Interviewer: The target is the bacterial enzyme (4S)-4-hydroxy-5-phosphonooxypentane-2,3-dione isomerase, and the binder is a 92-residue minibinder.

Target sequence: MYIVHVFVHVKPDHIEAFKAATIENARNGVQEPGIARFDVIQQADDPTRFVLIEVYRTPDDPAKHKETAHYTQWREVCEPLLAEPRSRVVYDNVFPDEQGW

Starting design: SRSERLLRETLDFLRDLLSKAKSPVSRAKIEAMIAELESADTPLAVLELYVLAMEGYRRAVERDGREDDEVITQFVGMFFALFELLKAARRR

In silico complex, binder last:
Amino acid sequence: MYIVHVFVHVKPDHIEAFKAATIENARNGVQEPGIARFDVIQQADDPTRFVLIEVYRTPDDPAKHKETAHYTQWREVCEPLLAEPRSRVVYDNVFPDEQGW
Amino acid sequence: SRSERLLRETLDFLRDLLSKAKSPVSRAKIEAMIAELESADTPLAVLELYVLAMEGYRRAVERDGREDDEVITQFVGMFFALFELLKAARRR
Repeated sequence: MYIVHVFVHVKPDHIEAFKAATIENARNGVQEPGIARFDVIQQADDPTRFVLIEVYRTPDDPAKHKETAHYTQWREVCEPLLAEPRSRVVYDNVFPDEQGW
Repeated sequence: SRSERLLRETLDFLRDLLSKAKSPVSRAKIEAMIAELESADTPLAVLELYVLAMEGYRRAVERDGREDDEVITQFVGMFFALFELLKAARRR
């Protein structure tokens, strides 16, 4: 699997708008054949910080996600809501194996 | 005013979207949003967020070269979620 963690820091006044838009992007995202999992998690002790856990089946699938209408719509809404640019780290799965996704 | 201009832009956008939407669920959501926008005041800051969402829709249509019901339905889902959340927040 090709796993991406996207680290997001949201302006305090925009937390709820960010959540609403990002939930809808995730709902559409999990319907993409190249996405095995799309989680949106909020840091427990800092509500302005989120991680998007994006599990792709191949390294080419993130580019396909970024070509979707729902990604473009999400980006335009959410980028102005961020306190700083989002960052990402790429991972390989150690467990579970590919059949476990 | 800027608030009046952005409200009119949002209403015009939603009315145009309604003319294109085929999904009964999407159409009902668009109609509900138009009715609320016409019947209650919307803060400028909220209207500015709606404009960002509308810009995202336009860019998605431009990128794909198409404006089919799938693209419309995805947008209506996101926009309605924002709309309902921001409406609820103002009532508190």

How does this design sit?

Designer: Every structure and binding effect here is computed, not measured. On binder helix 3, Leu52 rests against target Pro80, Arg59 forms a salt bridge with target Glu76, and Ala60 meets target Ala69 and Thr72. On helix 4, Met78 lies among target Ala21, Glu24, Gln73 and Val77, with binder Phe75, Ala81, Leu82 and Leu85 extending the interface.

Interviewer: Would the binder change p.Arg63Tyr be expected to raise or lower binding?

Designer: Lower it, most likely. Arg63, on helix 3, hydrogen-bonds to the backbone of target Lys66 and touches target Glu67. The mutant cannot be placed reliably, but a rigid ring may lack arginine's flexible reach.

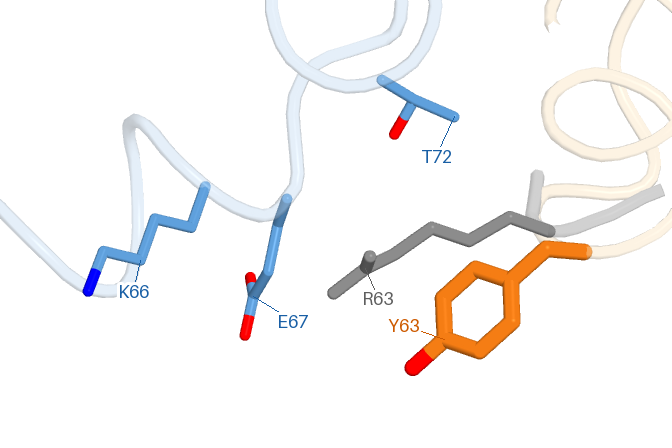
The p.Arg63Tyr mutant laid onto the earlier pose, with the old side chain gray, the new one orange, and target Lys66, Glu67 and Thr72 blue. In every panel, a dashed line is a polar contact in that particular model; the discussion ignores those that don't recur across predictions.

Interviewer: What verdict would you give p.Leu49Ile?

Designer: Favourable; predicted binding goes up, and this becomes the baseline. On helix 3, leucine only grazes target Ala17 and Leu81, whereas isoleucine settles against target His14. Branching nearer the backbone seems to suit this spot.

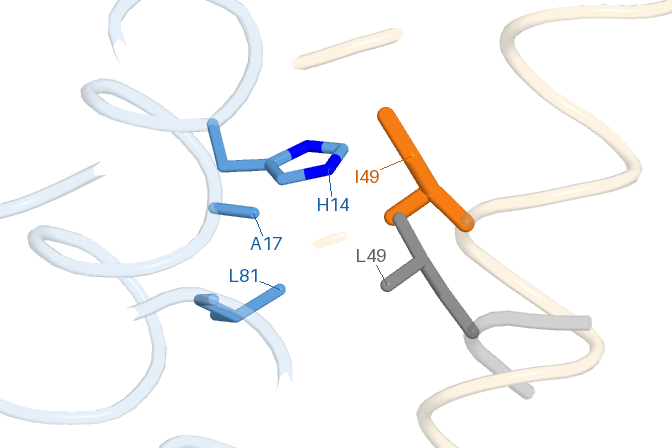
p.Leu49Ile with target His14, Ala17 and Leu81.

Interviewer: Say whether p.Gly56Tyr hurts or helps.

Designer: It hurts badly in the prediction. Gly56, on helix 3, skims target Glu76 and Val77. The mutant has no dependable pose; I infer that there is too little room for a ring.

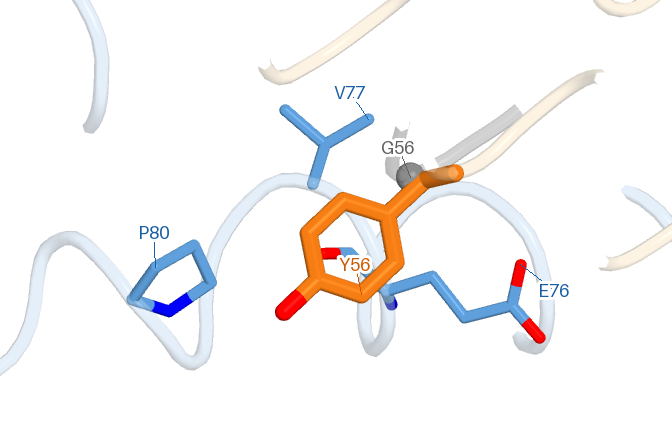
p.Gly56Tyr with target Glu76, Val77 and Pro80.

Interviewer: Rate p.Leu82Phe: helps, hurts, or neutral?

Designer: Hurts, as modelled. Leu82, on helix 4, touches target Ala17 and Ala20, while phenylalanine keeps only Ala20. Binder Asp64 also loses its hydrogen bond to target Thr72, so the ring may nudge the binder out of position.

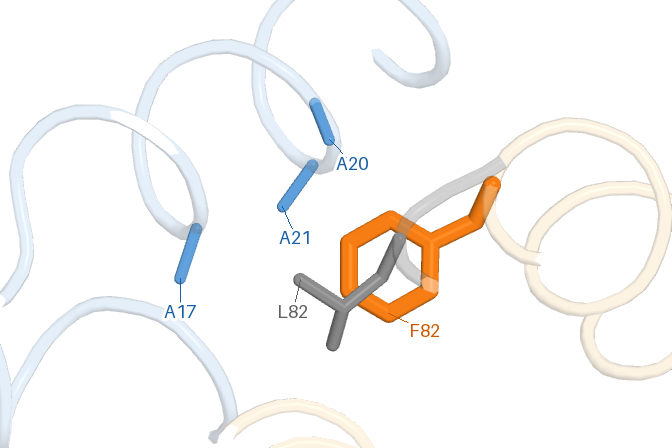
p.Leu82Phe with target Ala17, Ala20 and Ala21.

Interviewer: Would p.Leu52Glu with p.Asp64Arg raise or lower binding relative to the baseline?

Designer: Lower it sharply, the prediction says. On helix 3, Leu52 brushes target His14, Pro80 and Leu81, and Asp64 hydrogen-bonds to target Thr72. The mutant's placement is uncertain. Charge beside a nonpolar patch could be costly, as could losing that bond, but the effects cannot be separated.

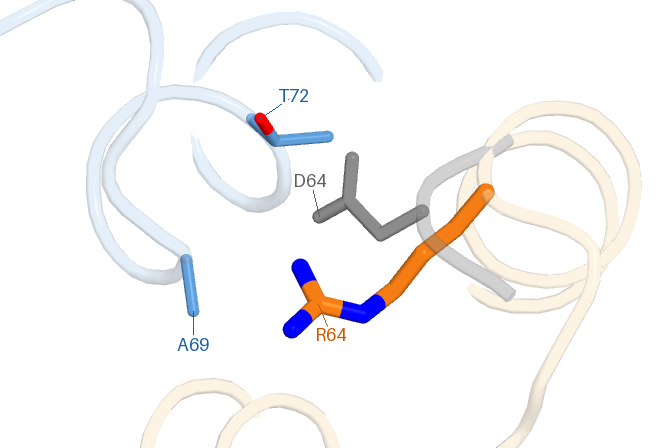
p.Asp64Arg with target Ala69 and Thr72.

Interviewer: Your verdict on p.Ile49Leu with p.Met78His?

Designer: Very unfavourable; predicted binding falls steeply, and no clear pose emerges. The pair removes the isoleucine touching target His14 and the methionine nestled among target Ala21, Glu24, Gln73 and Val77. Leucine has already fared worse at 49, and a stiff, polar histidine may add to the damage, though its share is unknown.

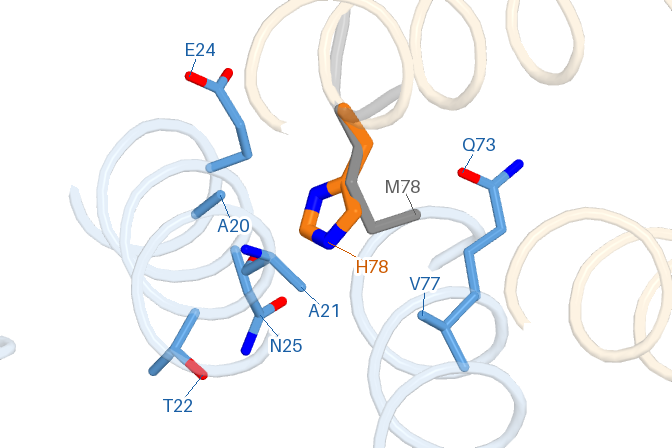
p.Met78His laid onto the earlier pose, with target residues including Ala21, Glu24, Gln73 and Val77.

Interviewer: Does p.Leu44Glu hurt or help?

Designer: It helps predicted binding and joins the baseline. Neither residue at this helix 3 position keeps a consistent contact with the target, so contacts do not explain the gain.

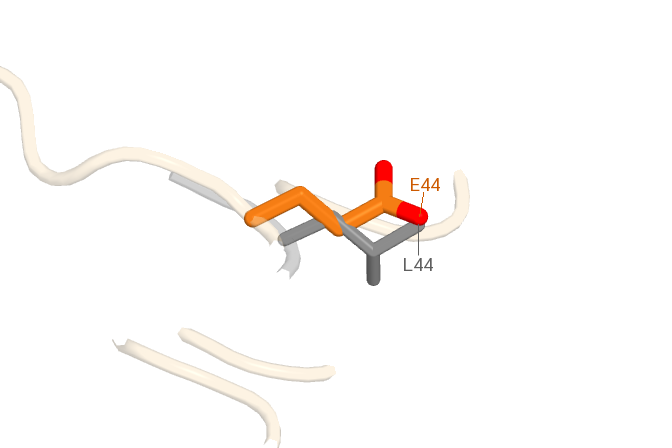
p.Leu44Glu, with no target residue near enough to draw.

Interviewer: How would you rate p.Ala81Asp?

Designer: It is predicted to hurt greatly. Ala81, on helix 4, sits against target Glu24. There is no trustworthy pose for the mutant, but repulsion between neighbouring carboxylates is a plausible cause.

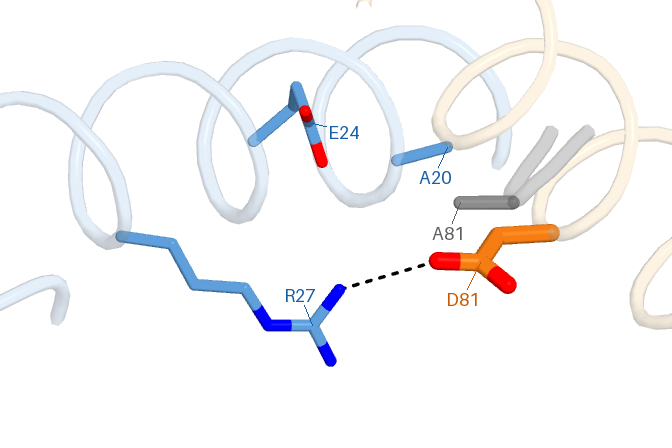
p.Ala81Asp with target Ala20, Glu24 and Arg27.

Interviewer: Should p.Asp64Met raise or lower binding?

Designer: Raise it, by the prediction, so it is kept. Methionine gives up the hydrogen bond to target Thr72 but lies against both Thr72 and Ala69, suggesting that nonpolar coverage is worth more here. Elsewhere, binder Tyr57 and Leu86 pick up target Gln73 and Glu16 respectively, while binder Met78 and Ala81 let go of target Trp74 and Glu24.

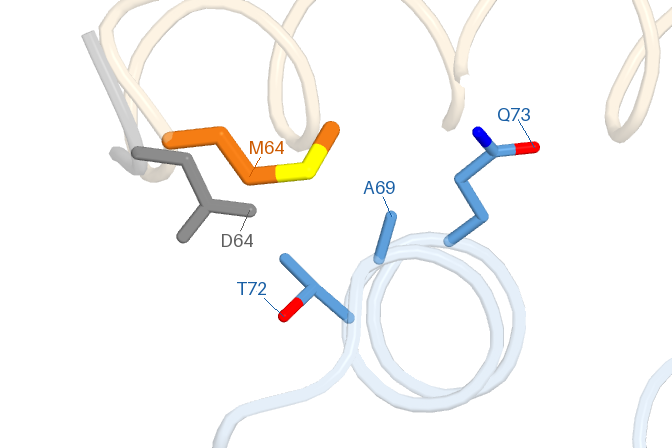
p.Asp64Met with target Ala69, Thr72 and Gln73.

Interviewer: What is the verdict on p.Ala60Ile?

Designer: Strongly unfavourable; computed binding goes far down. Ala60 is tucked against target Thr72, Gln73 and Glu76. The mutant finds no convincing pose, probably because isoleucine overfills a space suited to a methyl group.

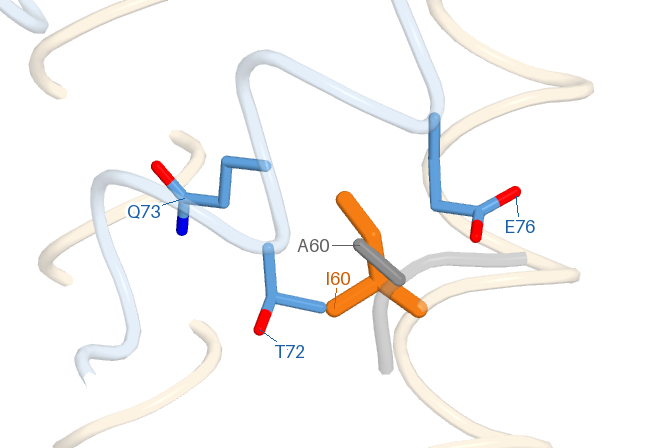
p.Ala60Ile with target Thr72, Gln73 and Glu76.

Interviewer: Say whether p.Leu82Ile hurts or helps.

Designer: It helps in the model and is carried forward. Both side chains touch target Ala17 and Ala20, but binder Met78 regains target Trp74 while binder Leu86 loses target Glu16. Given phenylalanine's result, shape seems to matter more than added bulk.

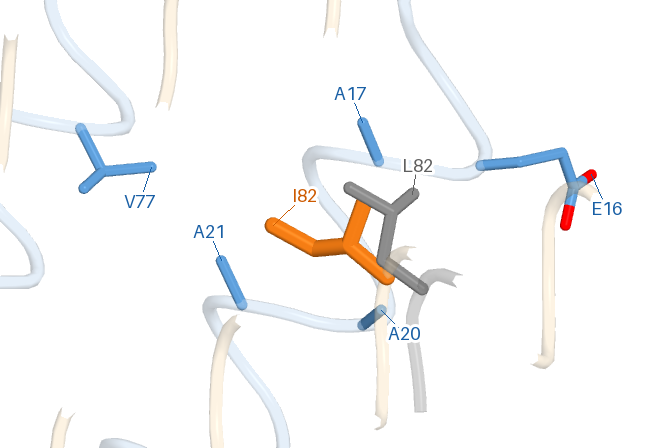
p.Leu82Ile with target Glu16, Ala17, Ala20, Ala21 and Val77.

Interviewer: Rate p.Ala81Arg: helps, hurts, or neutral?

Designer: Neutral, as predicted, so alanine stays. Where alanine touches target Glu24, arginine adds a salt bridge to it and reaches target Ala20 and Ile23. It also approaches target Arg27, whose like charge may cancel the benefit.

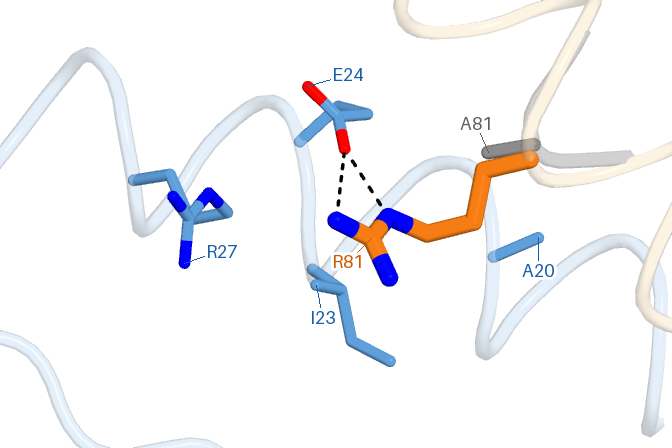
p.Ala81Arg with target Ala20, Ile23, Glu24 and Arg27.

Interviewer: Would you expect p.Gln74Trp to raise or lower binding?

Designer: I expect it to lower binding a great deal. Binder Gln74, on helix 4, hydrogen-bonds to the backbone of target His70. Tryptophan touches target Asn28, His70 and Gln73 but lacks that bond, and binder Met78 loses target Trp74. The extra surface apparently cannot make up for those losses.

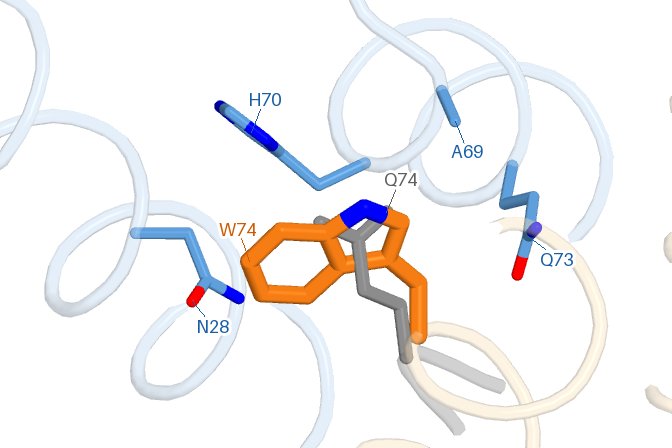
p.Gln74Trp with target Asn28, Ala69, His70 and Gln73.

Interviewer: What verdict does p.Arg63Lys get?

Designer: Neutral; predicted binding is flat, and arginine remains. In this baseline, Arg63 forms a salt bridge with target Glu76, near the like charge of target Arg75. Lysine does the same, which may be why losing the contact with target Thr72 matters little.

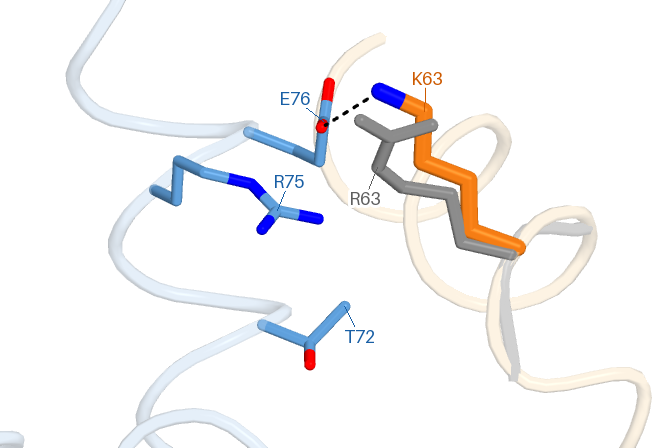
p.Arg63Lys with target Thr72, Arg75 and Glu76.

Interviewer: Does p.Ala53Val with p.Leu85Ala hurt or help?

Designer: The pair is predicted to help, and both enter the baseline. On helix 3, valine presses against target Val77, which alanine hardly reaches. On helix 4, shortening residue 85 loosens contact with target Glu16 and Ala20. Binder Ile82 gains target Ala21, while target Gln73 loses a hydrogen bond to binder Phe75's backbone and its contact with binder Met78. The helices may settle differently, but neither change can take sole credit.

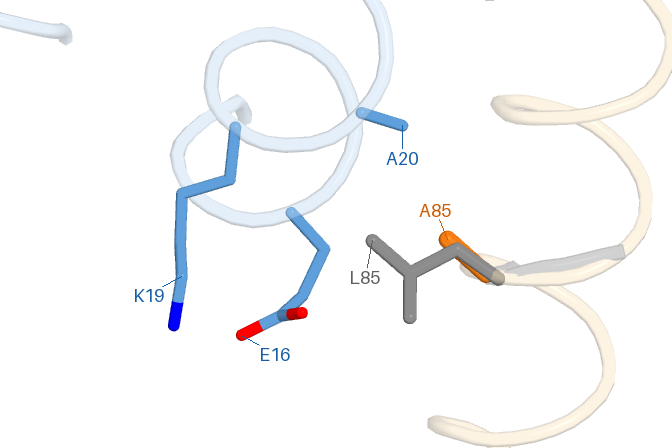
p.Leu85Ala with target Glu16, Lys19 and Ala20.

Interviewer: How do you rate p.Tyr57Ile with p.Ala89Tyr?

Designer: Together they hurt modelled binding. Tyr57, on helix 3, leans on target Gln73, whereas isoleucine merely grazes target Val77. Residue 89, on helix 4, scarcely reaches target Glu16 either way. Target Gln73 switches its hydrogen bond from the backbone of binder Val71 to that of Gln74, and gains contact with binder Phe75 and Met78. Losing the ring at 57 may matter, but that change is not isolated.

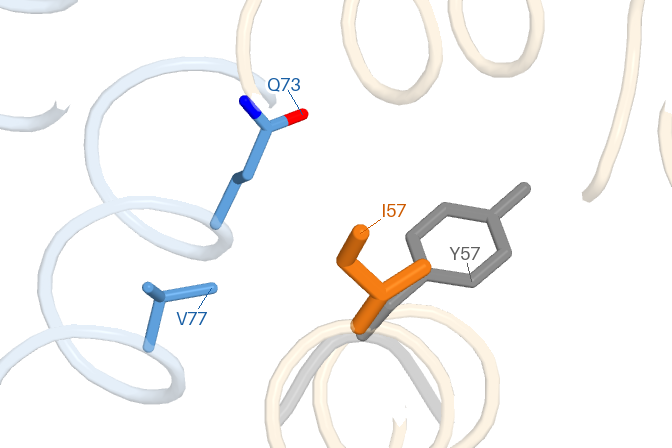
p.Tyr57Ile with target Gln73 and Val77.

Interviewer: Would p.Arg66Lys be expected to raise or lower binding?

Designer: Neither; predicted binding is about the same, so the baseline stands. Arg66, in a binder loop, only brushes target Ala69, and lysine makes no lasting contact. Binder Phe75's backbone and Met78 both regain target Gln73, without evident benefit.

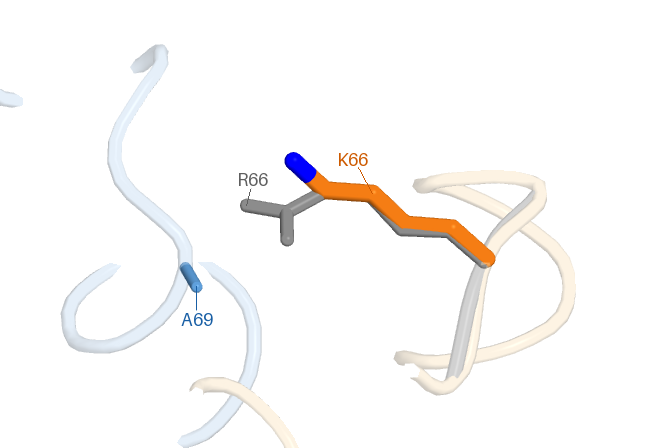
p.Arg66Lys with target Ala69.

Interviewer: Which design comes out best overall?

Designer: The one carrying p.Leu44Glu, p.Leu49Ile, p.Ala53Val, p.Asp64Met, p.Leu82Ile and p.Leu85Ala. It is predicted to bind far better than the start, with a confidently modelled interface.

Final design: SRSERLLRETLDFLRDLLSKAKSPVSRAKIEAMIAELESADTPEAVLEIYVLVMEGYRRAVERMGREDDEVITQFVGMFFAIFEALKAARRR

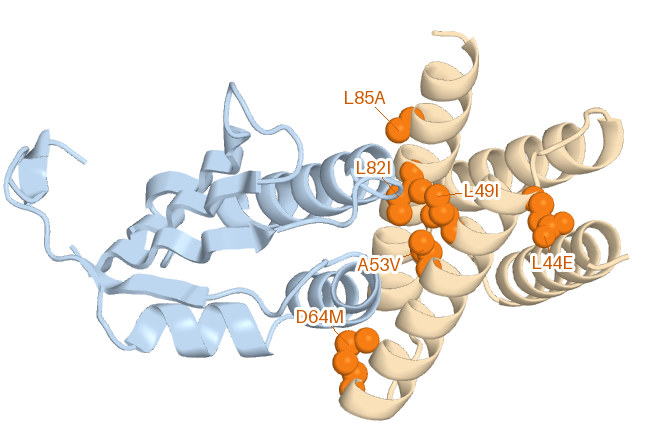
The final complex, with the target pale blue, the binder pale orange, and side chains that differ from the start as orange spheres.

Interviewer: What does this target want from a binder?

Designer: The predictions favour two helices bearing closely fitted nonpolar side chains. Pairing binder with target, that means Ile49 on His14, Val53 on Val77, Tyr57 on Gln73, Met64 on Ala69 and Thr72, and Ile82 on Ala17 and Ala21. Binder Met78 reaches between the target's helices to Ala21, Glu24, Trp74 and Val77.

Polar contacts frame that packing. Binder Gln74 bonds to the backbone of target His70, while binder Arg59 and Arg92 form salt bridges with target Glu76 and Glu16 respectively. Position 63 appears to suit a long, positive side chain, either arginine or lysine.

The predictions also favour keeping binder positions 56 and 60 small, and alanine is enough at 81. They argue against aspartate there, opposite target Glu24, and against tyrosine at 63, tryptophan at 74 or phenylalanine at 82.